# A Minibinder Against a Flavodoxin Domain

A tyrosine, flanked by a lysine and a glycine, marked one loop of the site on this target, a flavodoxin domain-containing protein from an unclassified Candidatus Dependentiae organism. All structures and binding effects described here were predicted, not measured.

Target sequence: MKSLILYKSKYGSSKQYAQWLNQEINSDIFELDKCPSLENYNVIILGGGVYMGKINGSDFISKNWDALKNKKVILFSTSGAEPGTPEVMGFYENSLPQEIRTQIRYFSLSGACSYKDLTFLHKILSFIGSLLLKDPVKKHEMRYGFNRVKKENINPILDYIKTLLMGNISIS

Starting binder, 76 residues: PLLAALILLAKAANGIPISEEEFVSIMKAEGLKEDIARRNYKSLNEKAEREGDYYYYFEYYMNQAFYGDDDDRRRR

Predicted starting complex, target first:
């Protein structure tokens, strides 16, 4: 079974998760824009951050579905939203049609958010909003951002990949 | 749609509950399907009402929906 890891991220959490996955499994890894031919891979792992209400890079799956539909496809997202919440599932549902979603495996992973790169006006509003909060954790997050990226967050993906290796389905 | 989102957040900062229709209108303009926008609003509003933190939950969501974890924020 040959695996390909693709990520759509320059400086974000999706690249870090892709690199950690690559350390744990014997896989080829590429930035999505440099994706090789898919023919020789049985398992495709794609990771991207949420941007504009969609998982960045997810349209690769729909655009290449004819080549992907007979493979094991794993999609993971990174965002600051809590994994498993309805809003995170909403971004996934907004990214891909249902007929594709029923045929792939999706994981939501925790990411990071830095407020220093926001527009000046948005920074002012975020700072003012932080003054209204009483919870010190939320206040700190609103003012400085947060980083919830951890290596162990890939463990559900690794567990799923183990089931593919140990299961009755072997595609080579 | 950024301006509309900032106006919505200013309302939240003043303790004004965010209207479902205002939220849905903004999210649809950004490409979110209506049924998904309504479901996300209900989830966020329930959390905001429970904790009294309208600004936190809606500002948090707007940042994740529009700018996410990717470093694309530097282009905005």

Every swap was made in the binder, on the running best. Contact partners named below belong to the target.

## Step 1: Glycine 31 to glutamate, aspartate 53 to glutamate, glutamate 59 to aspartate

In the binder's loops, Gly31 hydrogen-bonded through its backbone to target Asn94, and Asp53 met Leu133 and formed a salt bridge with Lys138. Glu59, in helix 4, hydrogen-bonded to Tyr115, His122 and Ser126.

Carrying these swaps, the binder was predicted to attach less firmly. No reliable pose emerged, though both acid exchanges preserved charge, so altered reach or the lost glycine may have mattered.

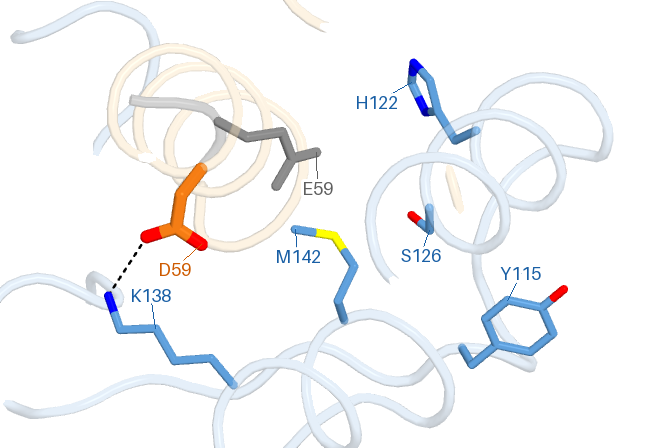
Glutamate 59 to aspartate near target Tyr115, His122 and Ser126, with the old side chain gray, the new orange and target residues blue. Throughout, dashed lines are the polar contacts of just the one model drawn; only those that persist from model to model count as bonds in the text.

## Step 2: Alanine 13 to glutamate, aspartate 70 to glutamate, arginine 74 to threonine

Binder Ala13 grazed target Leu132, Asp70 brushed the loop around Lys10, and Arg74 lay against Tyr11 and Asp117.

On this prediction, the swaps would make binding weaker. The pose was uncertain, although removing a positive charge beside Asp117 was a plausible cost.

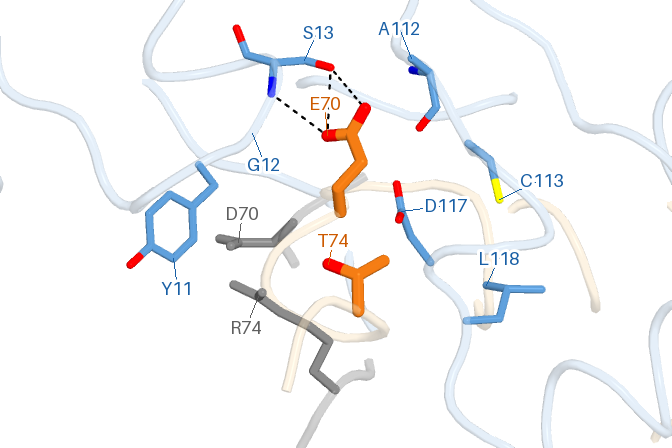
Aspartate 70 to glutamate and arginine 74 to threonine, with target Tyr11, Ser13 and Asp117.

## Step 3: Tyrosine 61 to isoleucine, aspartate 70 to asparagine, aspartate 72 to methionine

Binder Tyr61, in helix 4, rested on target Glu87 and Phe91. Both aspartates lightly touched Asn56.

The variant's modelled grip was looser than before. It could not be placed confidently, leaving the cause open.

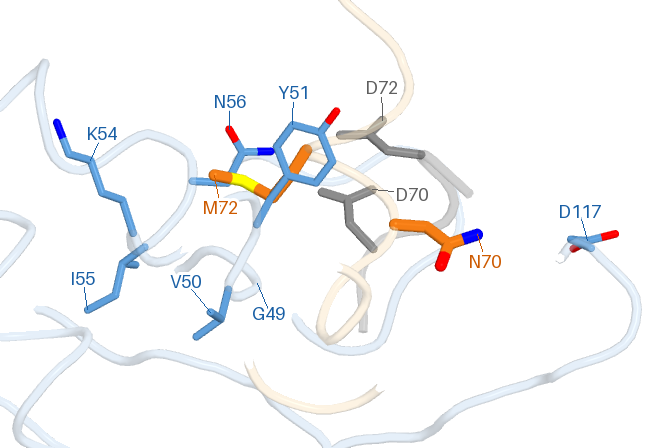
Aspartate 70 to asparagine and aspartate 72 to methionine, overlaid on the earlier pose near target Tyr51 and Asn56.

## Step 4: Asparagine 63 to glutamine, alanine 65 to valine, tyrosine 67 to tryptophan

In binder helix 4, Asn63 hydrogen-bonded to target Tyr115 and His122, Ala65 made backbone bonds with Met52 and Gly53, and Tyr67 skimmed His122.

The variant was expected to show stronger binding than the running best, and replaced it. Gln63 kept the Tyr115 bond, Val65 reached Phe91, and Trp67 settled against His122. Added nonpolar surface probably helped, though no swap was tested alone.

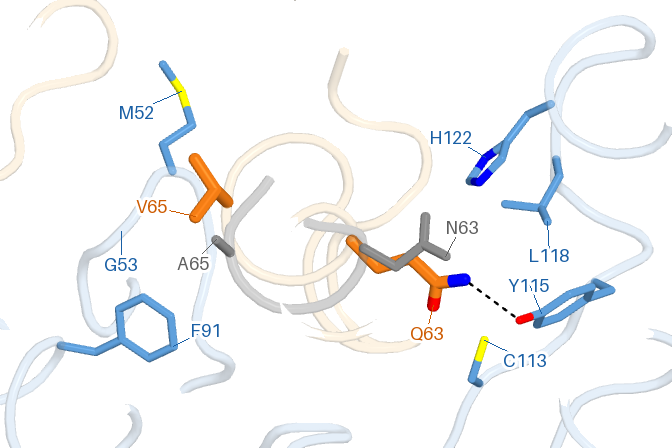
Alanine 65 to valine and asparagine 63 to glutamine, with target Met52, Phe91 and Tyr115.

## Step 5: Proline 1 to serine, glutamate 30 to aspartate, serine 43 to histidine

Binder Pro1 had no stable partner, and Glu30 grazed target Met52. Ser43, in helix 3, touched Pro86 and hydrogen-bonded to Glu87.

Judged against the running best, the swaps conferred diminished predicted binding. Asp30 met Met52 and His43 kept the Glu87 bond, but the binder shifted, losing links to Asn94 and Lys138 that may have outweighed its gains.

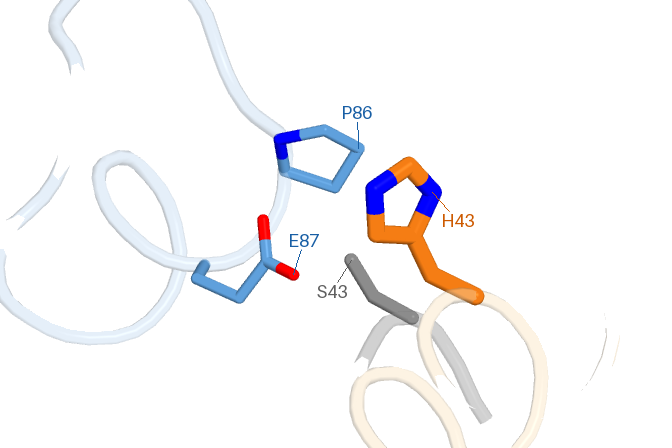
Serine 43 to histidine beside target Pro86 and Glu87.

## Step 6: Glutamate 30 to leucine, leucine 44 to phenylalanine, aspartate 53 to methionine

Binder Glu30 brushed target Met52, Leu44 leaned on Glu87, and Asp53 paired with Lys138.

With these swaps, the binder was predicted to attach far less firmly. No dependable pose formed, but methionine could not have replaced aspartate's salt bridge, which suggested one cause.

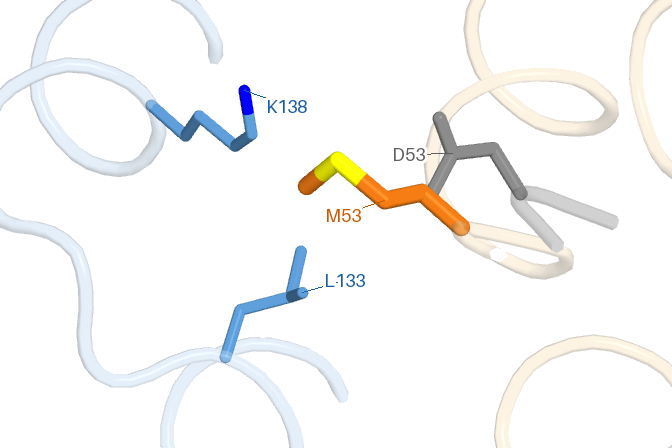
Aspartate 53 to methionine near target Leu133 and Lys138.

## Step 7: Proline 1 to serine, asparagine 40 to glutamine

Binder Pro1 lacked a steady contact, while Asn40, in helix 3, lay against target Glu87.

By computation, the pair would weaken binding. In a shifted pose, Gln40 only skimmed Gly90, Phe91 and Asn94. The loss of backbone bonds from binder Gly31 and Lys33 to Asn94 was a possible reason.

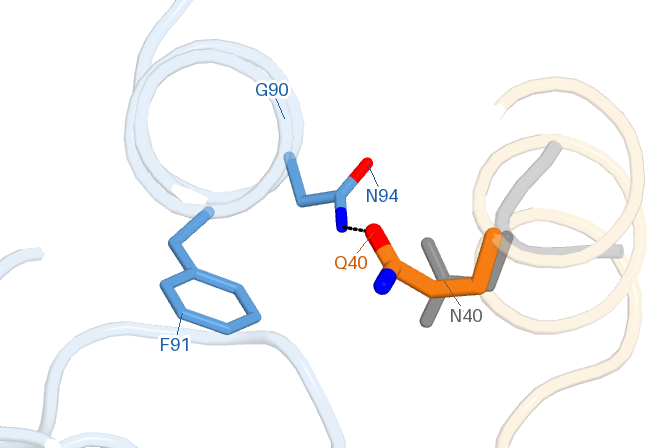
Asparagine 40 to glutamine, the old binder overlaid on the new pose, with target Gly90, Phe91 and Asn94.

## Step 8: Serine 43 to histidine, phenylalanine 66 to isoleucine

Binder Ser43 touched target Pro86 and bonded to Glu87. Phe66, in helix 4, just reached Tyr51.

This variant's predicted grip was looser. His43 retained Pro86 without the Glu87 bond, perhaps the cost, while Ile66 only grazed Tyr51 and Met52.

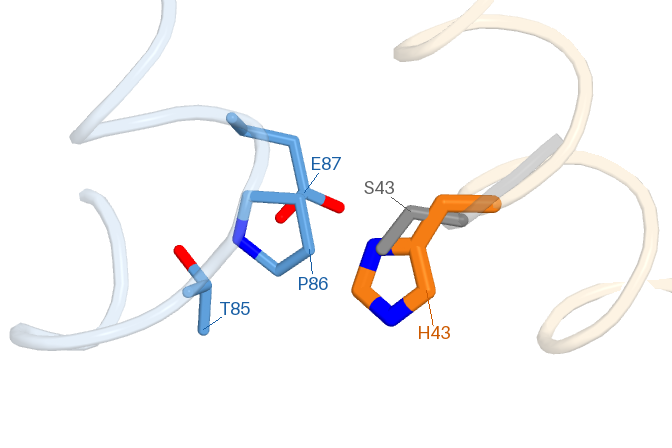
Serine 43 to histidine with target Thr85, Pro86 and Glu87.

## Step 9: Asparagine 14 to arginine, glutamate 51 to glutamine, aspartate 69 to asparagine

Binder Asn14 brushed target Leu132, and Glu51 formed a salt bridge with Lys138. Asp69, in a loop, hydrogen-bonded to Thr78 and the Val50 backbone.

The variant was expected to bind much more weakly than the running best. Its pose was unresolved. All three swaps made the binder more positive, which may have suited this lysine-bearing site poorly.

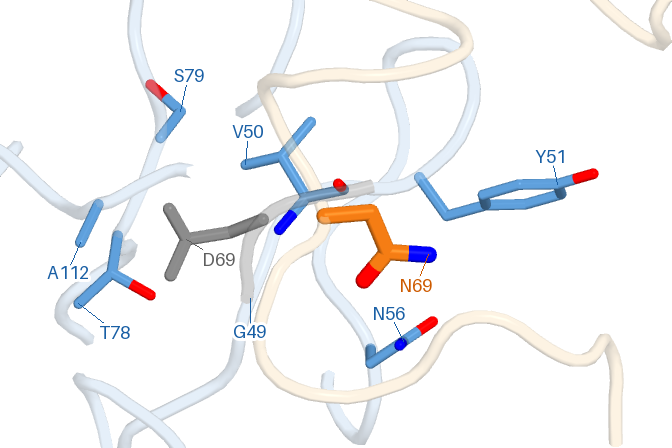
Aspartate 69 to asparagine near target Val50, Thr78 and Ser79.

## Step 10: Arginine 39 to alanine, tyrosine 55 to glutamine, aspartate 70 to serine

Binder Arg39 paired with target Glu93, and Asp70 bonded to Ser13. Tyr55, in helix 4, covered Gly129 and Met142 and hydrogen-bonded to the backbone of Leu125 and Ser126.

Against the running best, the swaps conferred sharply diminished binding in the model. No trustworthy pose remained, but giving up a salt bridge and an aromatic ring together was probably costly.

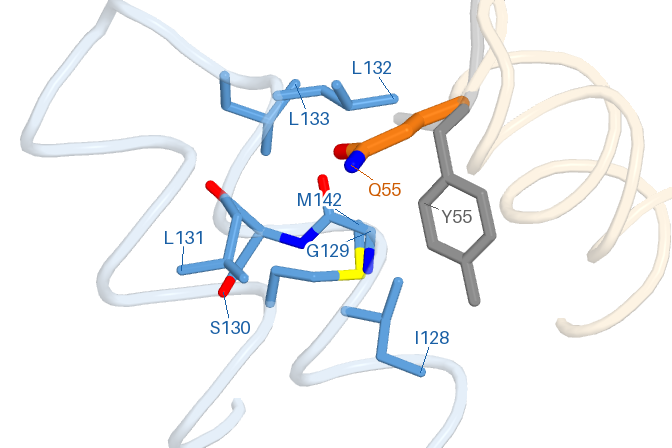
Tyrosine 55 to glutamine, overlaid on the earlier pose near target Gly129, Leu133 and Met142.

## Step 11: Asparagine 40 to glutamine, serine 43 to histidine, glutamine 64 to methionine

Binder Asn40 and Ser43 both contacted target Glu87. Gln64, in helix 4, touched Ser79 and Phe91 and bonded to the Gly80 backbone.

Carrying these swaps, the binder was predicted to attach more firmly, and it became the running best. The pose shifted. Gln40 bonded to the Pro86 backbone, His43 bonded to Glu87, and Met64 lay on Gly53 and Phe91, making backbone bonds with Met52 and Gly53.

Flexible, nonpolar methionine plausibly suited Phe91. Gln40 and His43 had appeared in unsuccessful variants, but the gain could still have required all three.

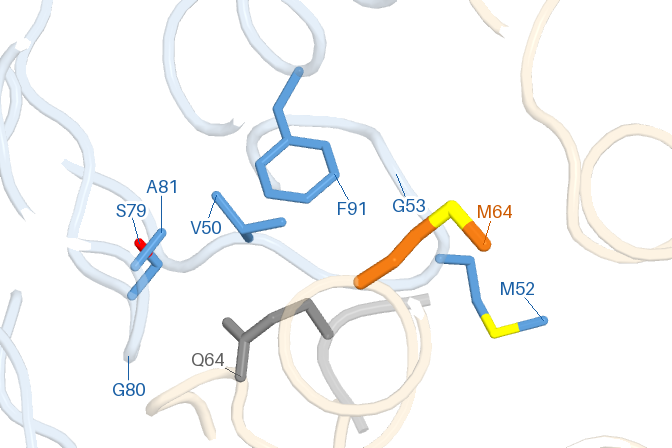
Glutamine 64 to methionine with target Met52, Gly53 and Phe91.

## Step 12: Glutamine 40 to leucine, histidine 43 to serine, glutamine 63 to asparagine

Binder Gln40 and His43 bonded to target Pro86 and Glu87 respectively, while Gln63 rested on Ala81 and Phe91.

On this prediction, binding would be weaker. Leu40 touched Glu87, Ser43 touched Pro86, and Asn63 met Gly80 and Ala81. Both hydrogen bonds vanished, as did binder Lys47's salt bridge to Glu87, suggesting that this patch favored polar partners.

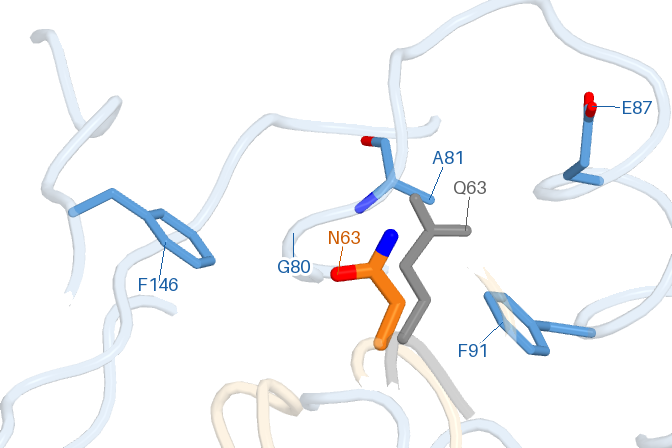
Glutamine 63 to asparagine near target Gly80, Ala81 and Phe91.

## Step 13: Arginine 39 to leucine, tyrosine 60 to asparagine

Binder Arg39, in helix 3, paired with target Glu93. Tyr60, in helix 4, covered Glu87 and Phe91.

The variant's computed grip was far looser. Leu39 found no steady partner and Asn60 scarcely reached Glu87. Lost charge pairing and lost aromatic packing could both have contributed.

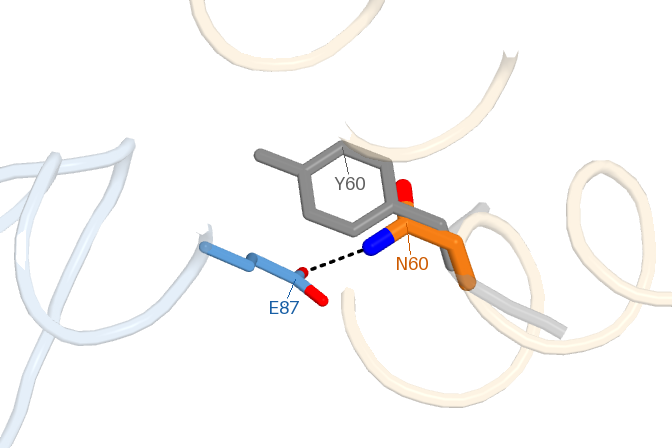
Tyrosine 60 to asparagine, the old binder overlaid on the new pose, beside target Glu87.

## Step 14: Isoleucine 36 to lysine, arginine 73 to serine

Binder Ile36, in helix 3, nestled against target Gly90, Glu93 and Asn94. Arg73 grazed Tyr51.

Much weaker binding than the running best was expected. Lys36 bonded to Asn94 but left Gly90 and Glu93, binder Gly31 and Leu32 lost Asn94, and Ser73 brushed Asp117. Compact, nonpolar isoleucine probably fitted this helix face better.

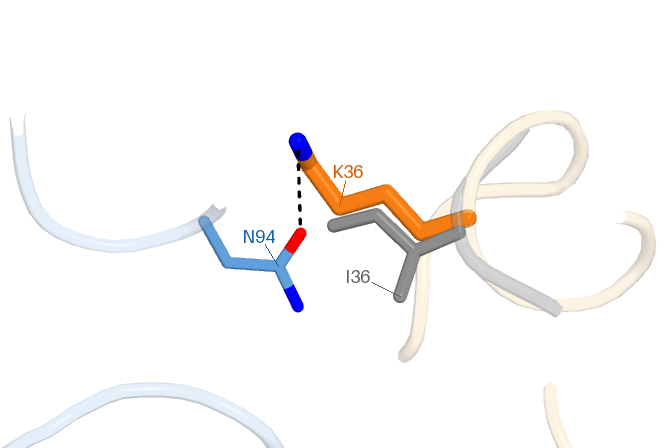
Isoleucine 36 to lysine, the old binder overlaid on the new pose, beside target Asn94.

## Step 15: Tyrosine 60 to valine, phenylalanine 66 to methionine, aspartate 70 to asparagine

Binder Tyr60 covered target Glu87 and Phe91, Phe66 now met His122 and Leu125, and Asp70 bonded to Asn56.

Judged against the running best, the swaps reduced predicted binding. Met66 contacted Leu118, Leu121 and His122, and Asn70 bonded to the Ser114 backbone. Val60, like Asn60 earlier, missed Phe91, hinting that a large ring mattered there.

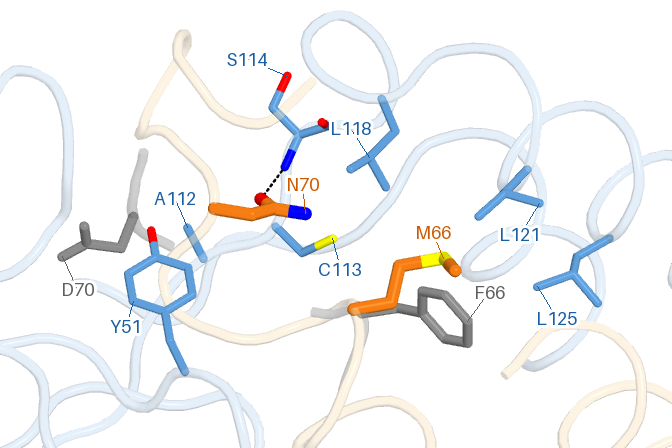
Aspartate 70 to asparagine and phenylalanine 66 to methionine, the old binder overlaid on the new pose, near target Ser114, Leu118 and Leu121.

## Step 16: Lysine 47 to asparagine, aspartate 71 to glutamate

Binder Lys47, in helix 3, formed a salt bridge with target Glu87. Asp71, in helix 5, bonded to the backbone of Lys10 and Tyr11.

So altered, the binder was predicted to attach far less firmly. Glu71 preserved those bonds, whereas Asn47 had no stable partner. The missing Glu87 bridge was the likelier cause, though binder Asp53 also lost its bridge to Lys138.

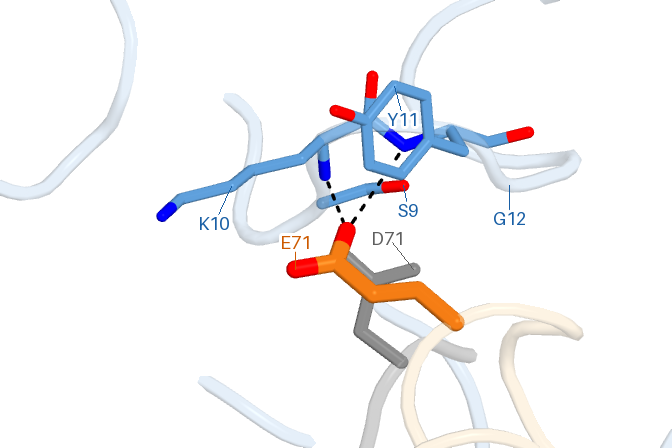
Aspartate 71 to glutamate against target Ser9, Lys10, Tyr11 and Gly12.

## Step 17: Glutamate 30 to aspartate, phenylalanine 66 to isoleucine

Binder Glu30, in helix 2, rested on target Met52, and Phe66 on His122 and Leu125.

By this prediction, the pair would make binding stronger, and it was carried forward. Both new residues kept the same partners, while binder Met62 gained Met142 and Asp69 gained Gly49. The contacts did not clearly explain the improvement. Each swap had featured in an earlier setback, so context apparently mattered.

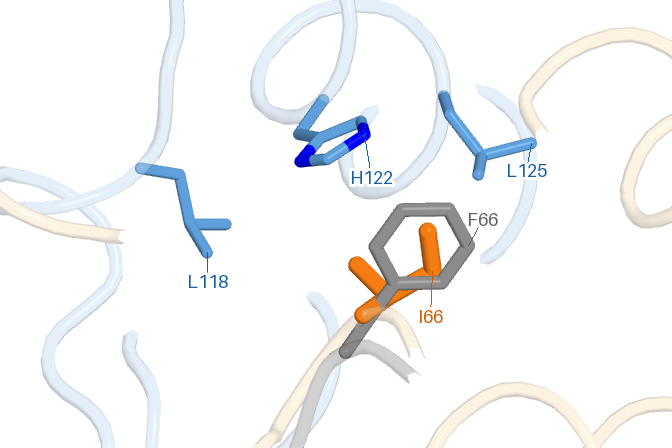
Phenylalanine 66 to isoleucine with target Leu118, His122 and Leu125.

## Step 18: Leucine 2 to methionine, aspartate 69 to serine

Binder Leu2, in helix 1, touched target Leu121 and Leu125. Asp69 hydrogen-bonded to Ser13, Thr78 and the Val50 backbone.

The variant's modelled grip was about as tight as before, and the running best stayed. Met2 added Ile124, while Ser69 kept the Val50 bond and met Tyr51 but lost Ser13 and Thr78. Either those bonds were dispensable or the new packing offset them.

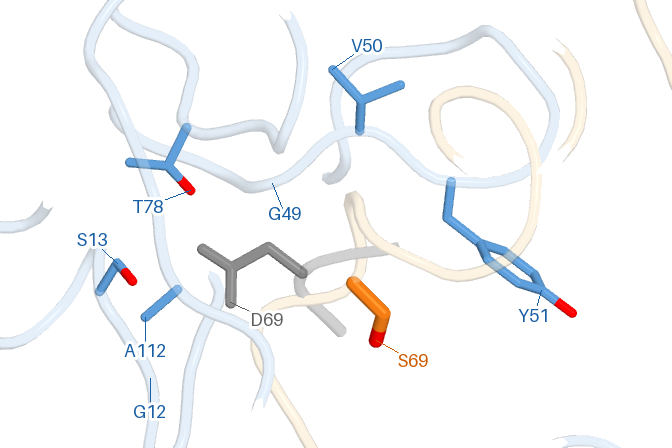
Aspartate 69 to serine near target Ser13, Val50, Tyr51 and Thr78.

## The overall best

The best design combined steps 4, 11 and 17, carrying Asp30, Gln40, His43, Gln63, Met64, Val65, Ile66 and Trp67. Its modelled interface was confident, and its predicted binding far exceeded that of the start.

Final binder: PLLAALILLAKAANGIPISEEEFVSIMKADGLKEDIARRQYKHLNEKAEREGDYYYYFEYYMQMVIWGDDDDRRRR

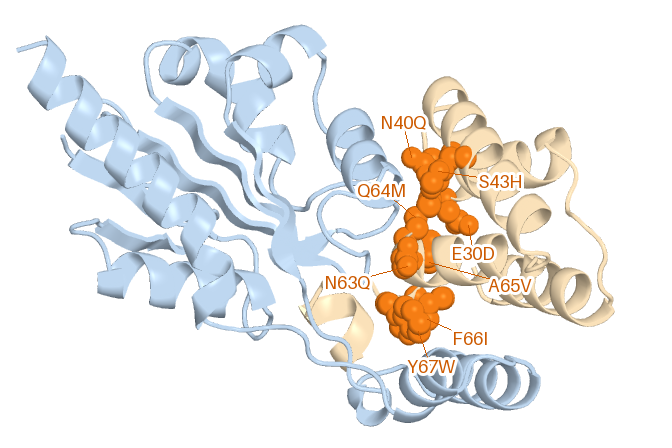
The final complex, target pale blue and binder pale orange, with side chains that differ from the start as orange spheres.

## What the target wanted

The predictions favored a polar face on binder helix 3: positive Arg39 and Lys47 opposite target Glu93 and Glu87, and hydrogen-bonding Gln40 and His43 at Pro86 and Glu87. Beside them, nonpolar Ile36 fitted against Gly90 and Asn94.

On helix 4 they favored aromatic and hydrophobic side chains: Tyr60 and Met64 on target Phe91, Val65 on Met52, Ile66 on His122 and Leu125, Tyr55 on Leu132 and Leu133, and Trp67 on Cys113, Met142 and Phe146. Leucines in binder helix 1 covered the target helix around Leu125. Acidic Asp53 and Glu59 paired with target Lys138, and Asp71 bonded to the Tyr11 loop.

The predictions disfavored variants that removed the charge at binder position 39, 47 or 53, replaced the ring at 55 or 60, or put lysine at 36. Because swaps always came in groups, each of these preferences remained an inference.